Nanobody mutations against an Asp23/Gls24 family protein

The target is an Asp23/Gls24 family envelope stress response protein: MSAKVTNQYGNIEIDNQVIAQVVYRAAMESYGLVGLAYKSKGIVELLKGENATKGVRVEEVEEDAIAIELYVIIQYGTNISTVANNIIDRVKYVVEKMTGVRVTRIDINVQGIRVK

The starting nanobody, numbered sequentially along its chain: QVQLVESGGGLVQAGGSLRLSCAASGRTSSINVTGWFRQAPGKEREIVGAIFSSGHVTYYADSVRGRVTISRDYAQNTVYLQMNSLKPEDTAVYYCAAITSDDVRDLDDEGMYDYWGQGTQVTVSS

Computed backbone of the complex, before any changes:
């Protein structure tokens, strides 16, 4: 699936996997985020490297608009509200700036809180 | 002052579905998180899941992950717990609870929740 941006030079199609990479990189800049997670066969796994985008779901809402779901592990001892809001703000800003695609909704699914 | 009232409990057969409601009243704008807890006979009360007031942040306990969904209706100040693929082990009294503190560091700690409903019974028959 892909999102499409029309500008004065024509149409640009952006693959959802590319958008997921942008989302992952932007999210990881947020303090208090340990990482993205993926649940497979009832086991939650902290995602690393090339698998990190499995913790990102991108849904096409309109031709030029998307919704994003993030599956996250939060650092113990942080304010979850602050961490989540910072992730949302940064991801929305970076995705819209880098791709031109509108982000209509970002949902954060907390998969766990990392205990030291 | 916040008041929480659960509804929608009852008897359901294994494999069935049920939607619980948590209606909030009073100073509902002070609610930052609404959580669902349950207490089975002879067991300690445990978190089922939680939703932040924005509706954008959720948490689910491992024991129910994939089978429950928490959602919110802003117009009615109501939070829902949709439970699917119910098992006899899900038999419990279900409580909704609210966190009004703006410093939310833990979602499964009962001590974080300032207000509690009276509970609603869910019974899953085999």
């Amino acid at each position: 699936m892909s999102a499409k941006v029309t500008n004065q030079y024509g149409n640009i199609e952006i693959d959802n996997q590319v958008i997921a990479q942008v989302v992952y990189r932007a999210a990881m800049e947020s303090y208090g985020l340990v990482g993205l997670a993926y649940k497979s066969k009832g086991i939650v796994e902290l995602l690393k490297g090339e698998n990190a985008t499995k913790g990102v779901r991108v849904e096409e809402v309109e031709e030029d608009a998307i919704a994003i779901e993030l599956y996250v592990i939060i650092q113990y001892g942080t304010n979850i509200s602050t961490v989540a809001n910072n992730i949302i703000d940064r991801v929305k800003y970076v995705v819209e700036k880098m791709t031109g695609v509108r982000v209509t909704r970002i949902d954060i699914n907390v998969q766990g809180i990392r205990v030291k | 002052q916040v008041q929480l009232v659960e509804s929608g409990g009852g008897l359901v057969q294994a494999g069935g579905s049920l939607r619980l409601s948590c209606a909030a009243s009073g100073r509902t704008s002070s609610i930052n998180v609404t959580g669902w807890f349950r207490q089975a006979p002879g067991k300690e009360r445990e978190i089922v899941g939680a939703i932040f007031s924005s509706g954008h942040v959720t948490y689910y306990a491992d024991s129910v992950r994939g089978r429950v969904t928490i959602s919110r209706d802003y117009a009615q100040n109501t939070v829902y717990l949709q439970m699917n693929s119910l098992k006899p082990e899900d038999t419990a009294v279900y409580y909704c609870a609210a966190i009004t503190s703006d410093d939310v560091r833990d979602l499964d700690d009962e001590g974080m929740y300032d207000y509690w409903g009276q509970g609603t019974q869910v019974t899953v028959s085999s």

Every structure and binding effect described here is predicted by computer, not measured.

Q: What does T58R+Y59L, written below in the form T58→R + Y59→L, do to the nanobody's CDR2?

A: The pair is predicted to destabilize the complex greatly, leaving no reliable pose. Originally, T58 pairs its backbone with target strand residues I108 and V110 and hydrogen-bonds to target N109, while Y59 rests against target V110. Either side-chain contact may be missed. The starting design remains the incumbent, the best so far.

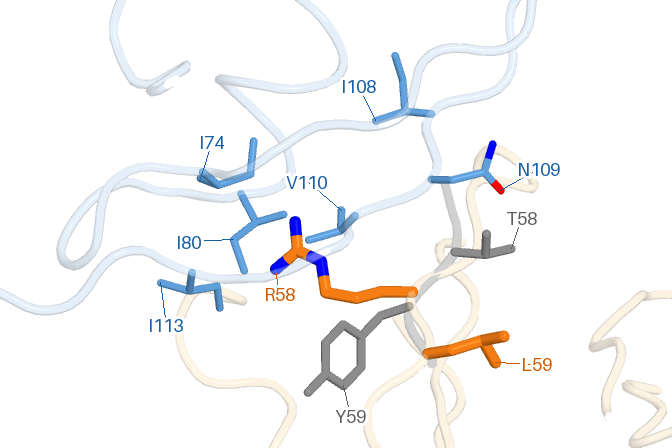
T58→R + Y59→L overlaid on the earlier pose, with old side chains gray, new ones orange and target residues, including I108, N109 and V110, blue. The close-ups each come from a single predicted structure, whose polar contacts are dashed; the description keeps to bonds found in a majority of the models.

Q: What about H56→R + T58→R + Y59→L?

A: This mutant is predicted to stabilize the complex greatly and becomes the incumbent. H56 hydrogen-bonded to target R105 and D107; R56 instead lies against helix residue I88 of the target, keeping its backbone bond to target I108. R58 retains the strand pairing and forms a salt bridge with target D107, and L59 still covers target V110. Both arginines tolerate the like charge of target R105 nearby. Only H56→R separates this mutant from the previous one, so it makes the difference in this background, perhaps by leaving D107 free for R58.

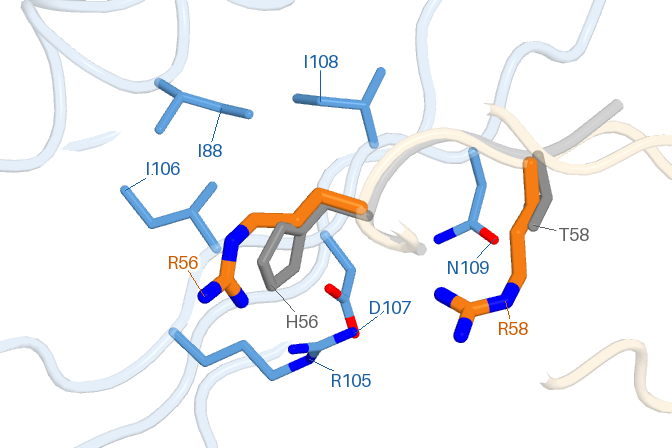
H56→R and T58→R with target I88, R105, D107 and I108.

Q: How does R58→S + D103→P fare?

A: A large destabilization is predicted, with no dependable binding geometry. Serine cannot replace R58's salt bridge to target D107. In CDR3, D103 only grazes target N79, but proline could distort the loop around it.

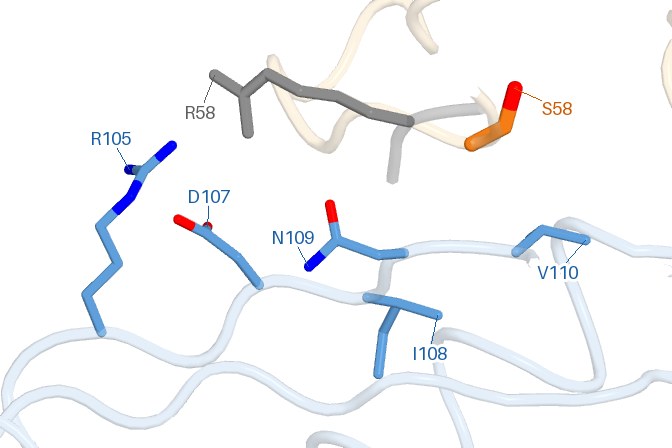
R58→S placed on the earlier pose beside target D107, I108 and V110.

Q: What follows from R58→H + D102→N + D106→N?

A: The complex is predicted to be much less stable, and the nanobody's position is uncertain. Histidine is shorter than arginine and mostly neutral, probably a poorer partner for target D107. D102 bonds to target N79 through its backbone, and D106 only brushes target I80 and I113, so these contacts say little about the asparagines.

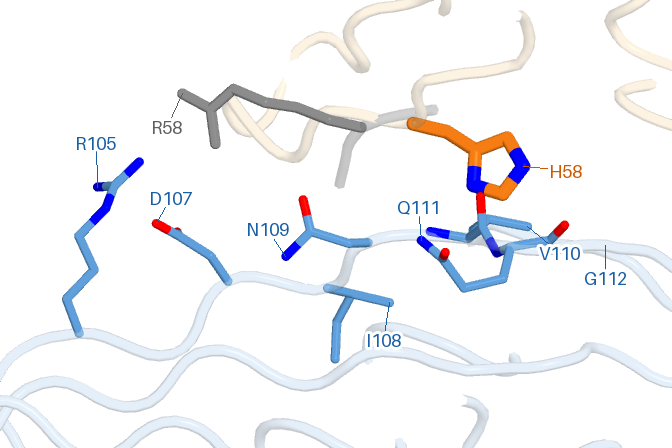
R58→H superimposed on the earlier pose near target D107 and N109.

Q: And D102→S + D103→G, both in CDR3?

A: These mutations are predicted to destabilize the complex severely, and no convincing pose emerges. Serine could in principle keep D102's backbone bond to target N79, which D103 hardly contacts. The contacts leave the result unexplained, though glycine might loosen the loop.

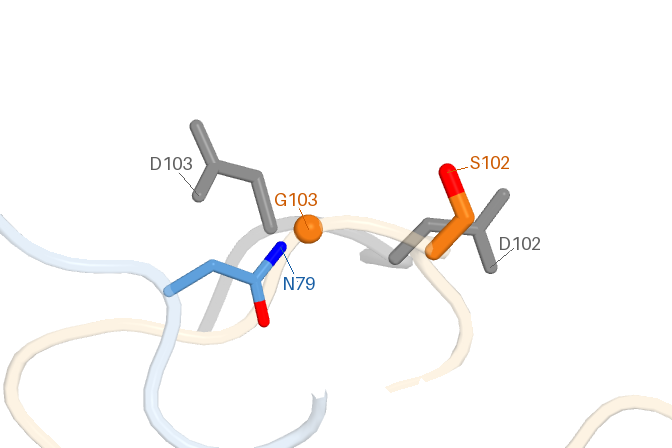
D102→S + D103→G beside target N79.

Q: What happens with V57→Y + R105→T in the nanobody?

A: Predicted stability falls sharply, with no trustworthy docking. V57 sits between the target's helix and strand, against A84 and I108, where a tyrosine ring may not fit. Threonine is probably too short to repeat nanobody R105's hydrogen bond to the backbone of target G77.

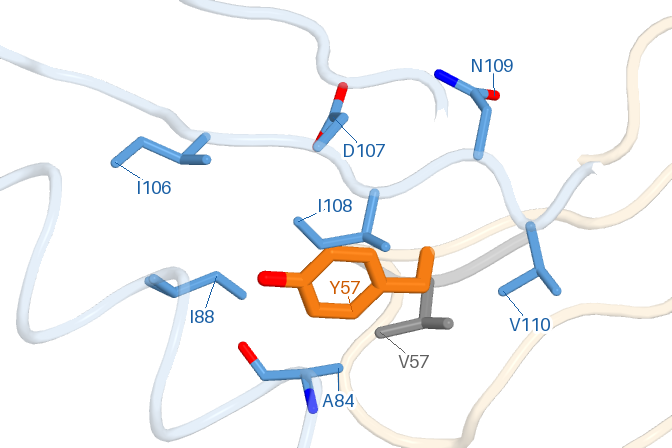
V57→Y set on the earlier pose among target A84, I88 and I108.

Q: What is the effect of F52→L + G55→N + L59→I?

A: Together they are predicted to destabilize the complex markedly, leaving its geometry unresolved. F52 lies against target helix residues I80 and S81, which leucine may cover less well. G55, whose backbone bonds to target R105, acquires a side chain, and isoleucine changes the shape facing target V110. Any of the three could be responsible.

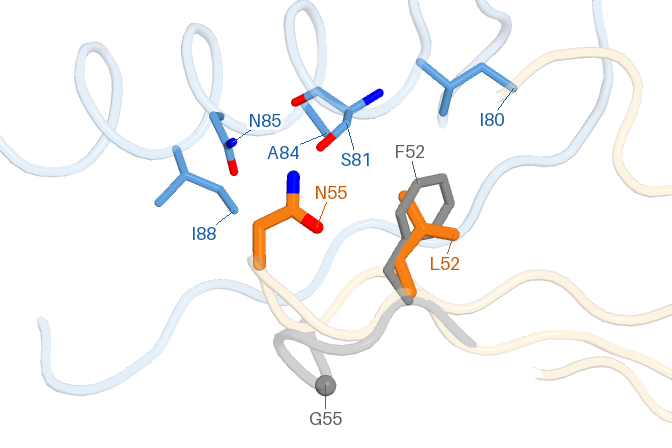
G55→N and F52→L on the earlier pose, with target I80, S81 and A84.

Q: How about L59→H + D102→N?

A: The prediction is a far less stable complex without a settled pose. Histidine puts a polar ring where leucine met the nonpolar target V110, plausibly a poor exchange. Asparagine removes a charge from D102, the backbone partner of target N79, and may also contribute.

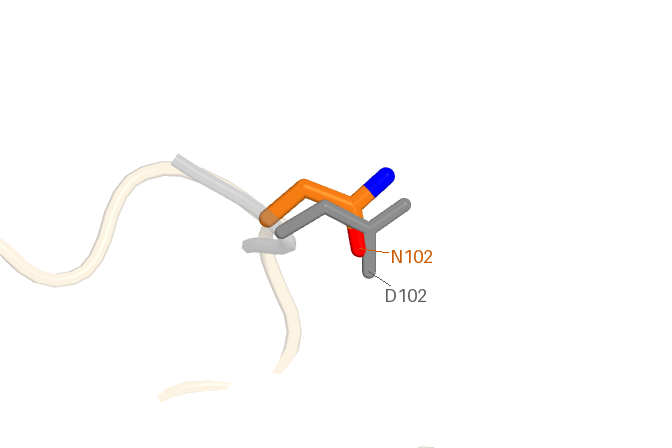
D102→N overlaid on the earlier pose, with no target residue near enough to draw.

Q: What comes of V57→Y + R105→N + L107→Y in the nanobody?

A: Strong destabilization is predicted, and the binder cannot be placed with confidence. Tyrosines replace the smaller V57, against target A84 and I108, and L107, against target I80, possibly crowding both sites. Asparagine also lacks the reach of the arginine that bonded to target G77.

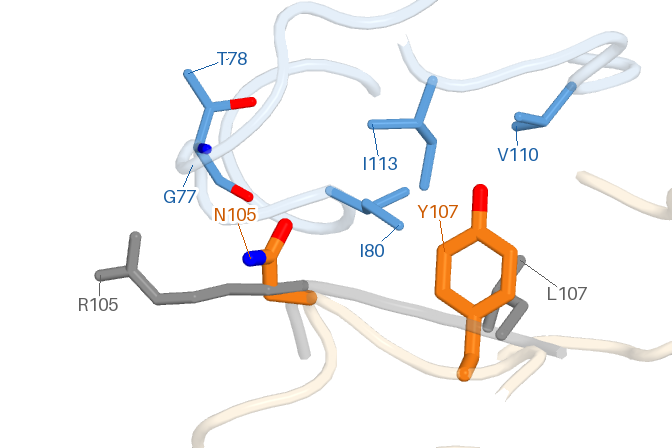
The nanobody's R105→N and L107→Y on the earlier pose, near target G77, T78 and I80.

Q: Where does V57→I + R58→M + R105→T leave the nanobody?

A: It is predicted to destabilize the complex, though less drastically. I57 touches target S81 and A84, where valine touched A84 and I108. M58 keeps the strand pairing but only leans on target D107, without a salt bridge. T105 loses the bond to target G77, and nanobody R56 no longer rests on target I88. The lost polar contacts are a plausible cause.

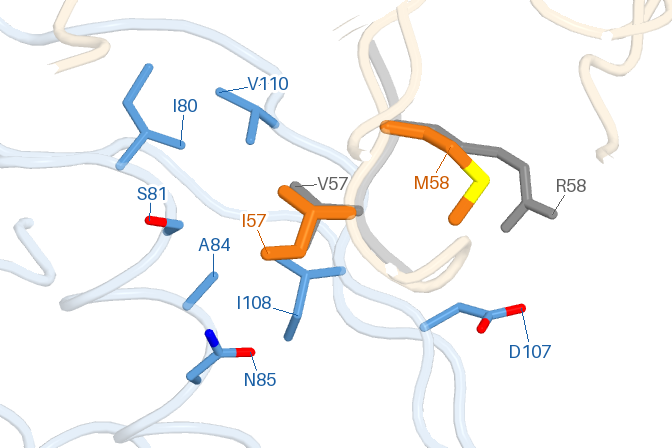
R58→M and V57→I with target S81, A84, D107 and I108.

Q: What does R58→W + V104→L do?

A: This pair is predicted to destabilize the complex heavily, yielding no credible pose. Tryptophan puts uncharged bulk in place of the arginine paired with target D107. V104 forms a backbone-to-backbone bond with target I80, which leucine could retain, so its role is unclear.

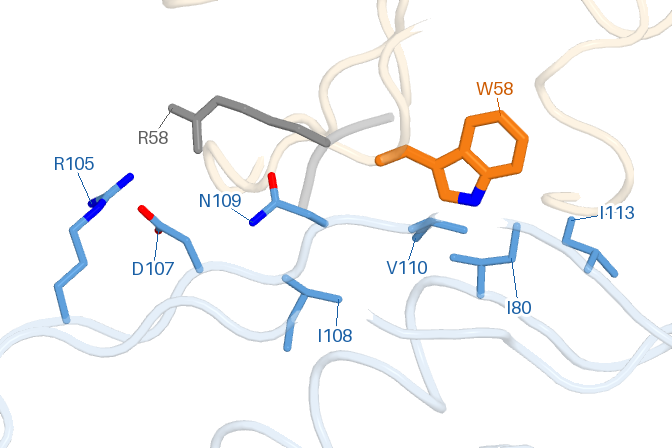
R58→W placed on the earlier pose by target D107, N109 and V110.

Q: And F52→T + V57→L?

A: The modelled complex is greatly destabilized and its arrangement doubtful. Threonine offers target I80 and S81 much less surface than phenylalanine does. Leucine branches farther from the backbone than valine and may sit awkwardly between target A84 and I108.

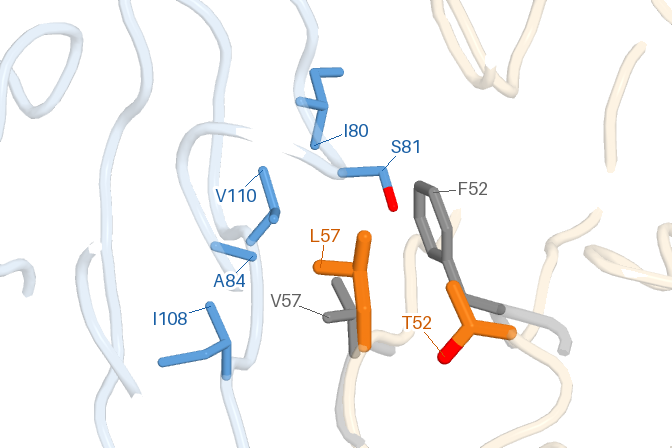
V57→L + F52→T with target I80, S81, A84 and I108.

Q: What is the result of G55→W + D106→Q?

A: A steep loss of stability is predicted, with no firm pose. Glycine permits backbone angles that tryptophan resists, so G55's bond to target R105 may suffer. D106's faint contacts with target I80 and I113 offer little explanation.

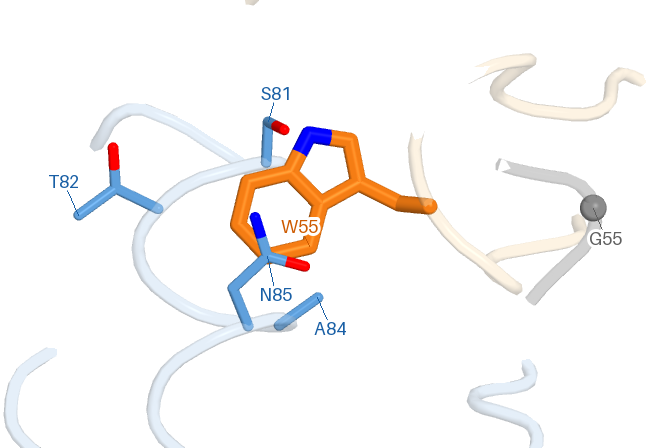
G55→W superimposed on the earlier pose near target S81, A84 and N85.

Q: How does the nanobody respond to V57→I + R58→D + L107→A?

A: These mutations are predicted to destabilize the complex considerably, and the docking is unreliable. Aspartate at 58 would face the like charge of target D107, while alanine would give up much of L107's contact with target I80. Any effect of isoleucine beside target A84 is masked.

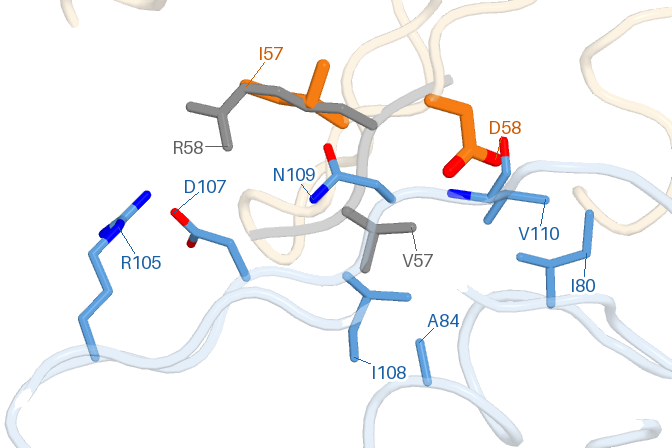
R58→D and V57→I on the earlier pose, with target A84, D107 and I108.

Q: What about the nanobody mutations G55→D + R58→P + R105→E?

A: The complex is predicted to be far less stable, with no well-defined pose. Proline has no backbone NH, so it probably disrupts position 58's pairing with target I108 and V110. Aspartate restricts the backbone that bonded to target R105, and glutamate cannot donate arginine's hydrogen bond to target G77.

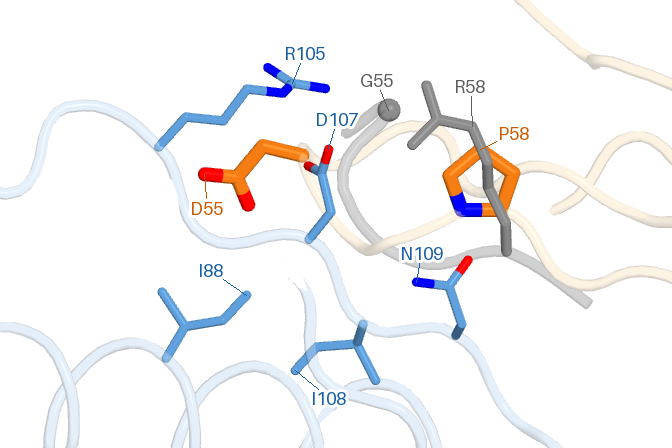
R58→P and G55→D overlaid on the earlier pose near target R105, D107 and I108.

Q: What happens when the nanobody carries R56→Y + R105→S?

A: Major destabilization is predicted, and the pose is again uncertain. A rigid tyrosine may not lie against target I88 as flexible R56 does while keeping the backbone bond to target I108. Serine likely falls short of target G77.

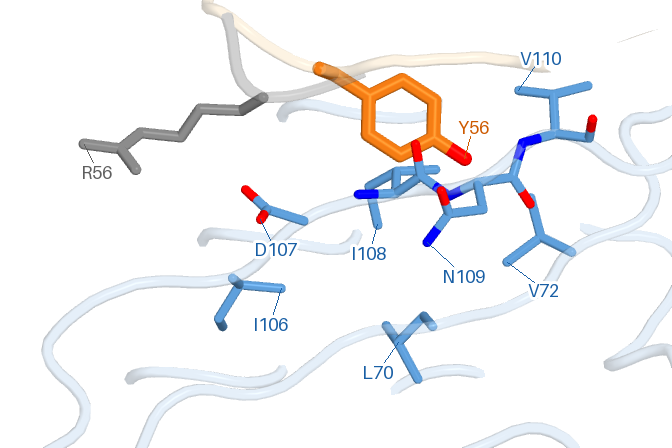
R56→Y set on the earlier pose beside target I106, D107 and I108.

Q: How does V57→I + M112→L fare?

A: The pair is predicted to stabilize the complex, and this mutant becomes the incumbent. I57 trades valine's contact with target I108 for S81 while keeping A84. Position 112 in CDR3 has no lasting target contact with either side chain. Elsewhere, nanobody D103 gains a hydrogen bond to target N79, and nanobody R105 settles against target T78. Better helix packing or a subtly reshaped CDR3 could explain the gain. Earlier mutants with V57→I may have been undone by their other mutations.

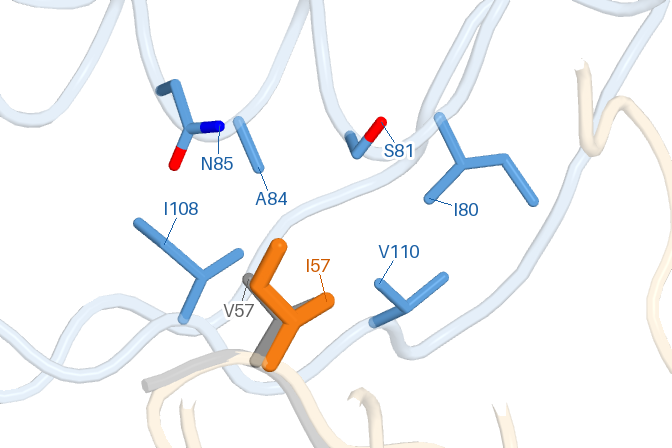
V57→I with target S81, A84 and I108.

Q: What does D106→E + D108→R in CDR3 do?

A: It is predicted to stabilize the complex and is carried forward. Like the aspartate before it, E106 only skims target I80 and I113. D108 had no persistent contact, and R108 just reaches target I113. Such light contacts do not explain the gain, which might reflect altered charge within the loop.

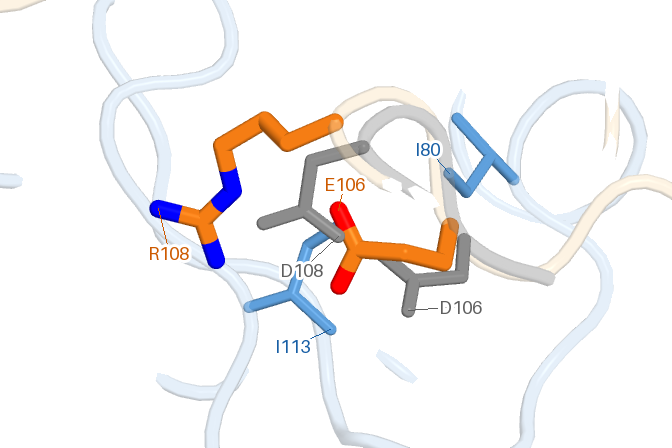
D106→E + D108→R near target I80 and I113.

The best design overall carries H56→R + V57→I + T58→R + Y59→L + D106→E + D108→R + M112→L and is predicted to form a far more stable complex than the start, with a confidently modelled interface: QVQLVESGGGLVQAGGSLRLSCAASGRTSSINVTGWFRQAPGKEREIVGAIFSSGRIRLYADSVRGRVTISRDYAQNTVYLQMNSLKPEDTAVYYCAAITSDDVRELRDEGLYDYWGQGTQVTVSS

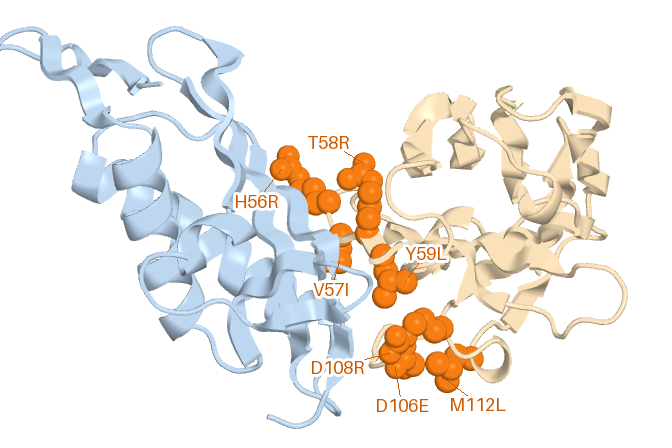
The final complex, with the target pale blue, the nanobody pale orange and side chains that differ from the start as orange spheres.

The predictions favor a binder that pairs with the target's strand and packs against the neighboring helix. Nanobody positions 56 and 58 supply backbone bonds to target I108 and V110, and arginines do best there when introduced together. Their early contacts with target I88 and D107 are absent from the final model, so the backbone pairing is the more consistent feature. Nonpolar side chains carry the packing: nanobody F52 on target I80 and S81, I57 on target S81, A84 and I108, L59 on target V110, and L107 on target I80.

In CDR3, the predictions favor keeping D102, D103 and V104, which hydrogen-bond to target N79 and I80, and the long nanobody R105, which reaches target G77 and T78. They disfavor mutants that replace nanobody G55, shrink F52, put tyrosine or leucine at 57, or remove the arginine at 56, 58 or 105. Those mutations always came with others, so each warning is an inference.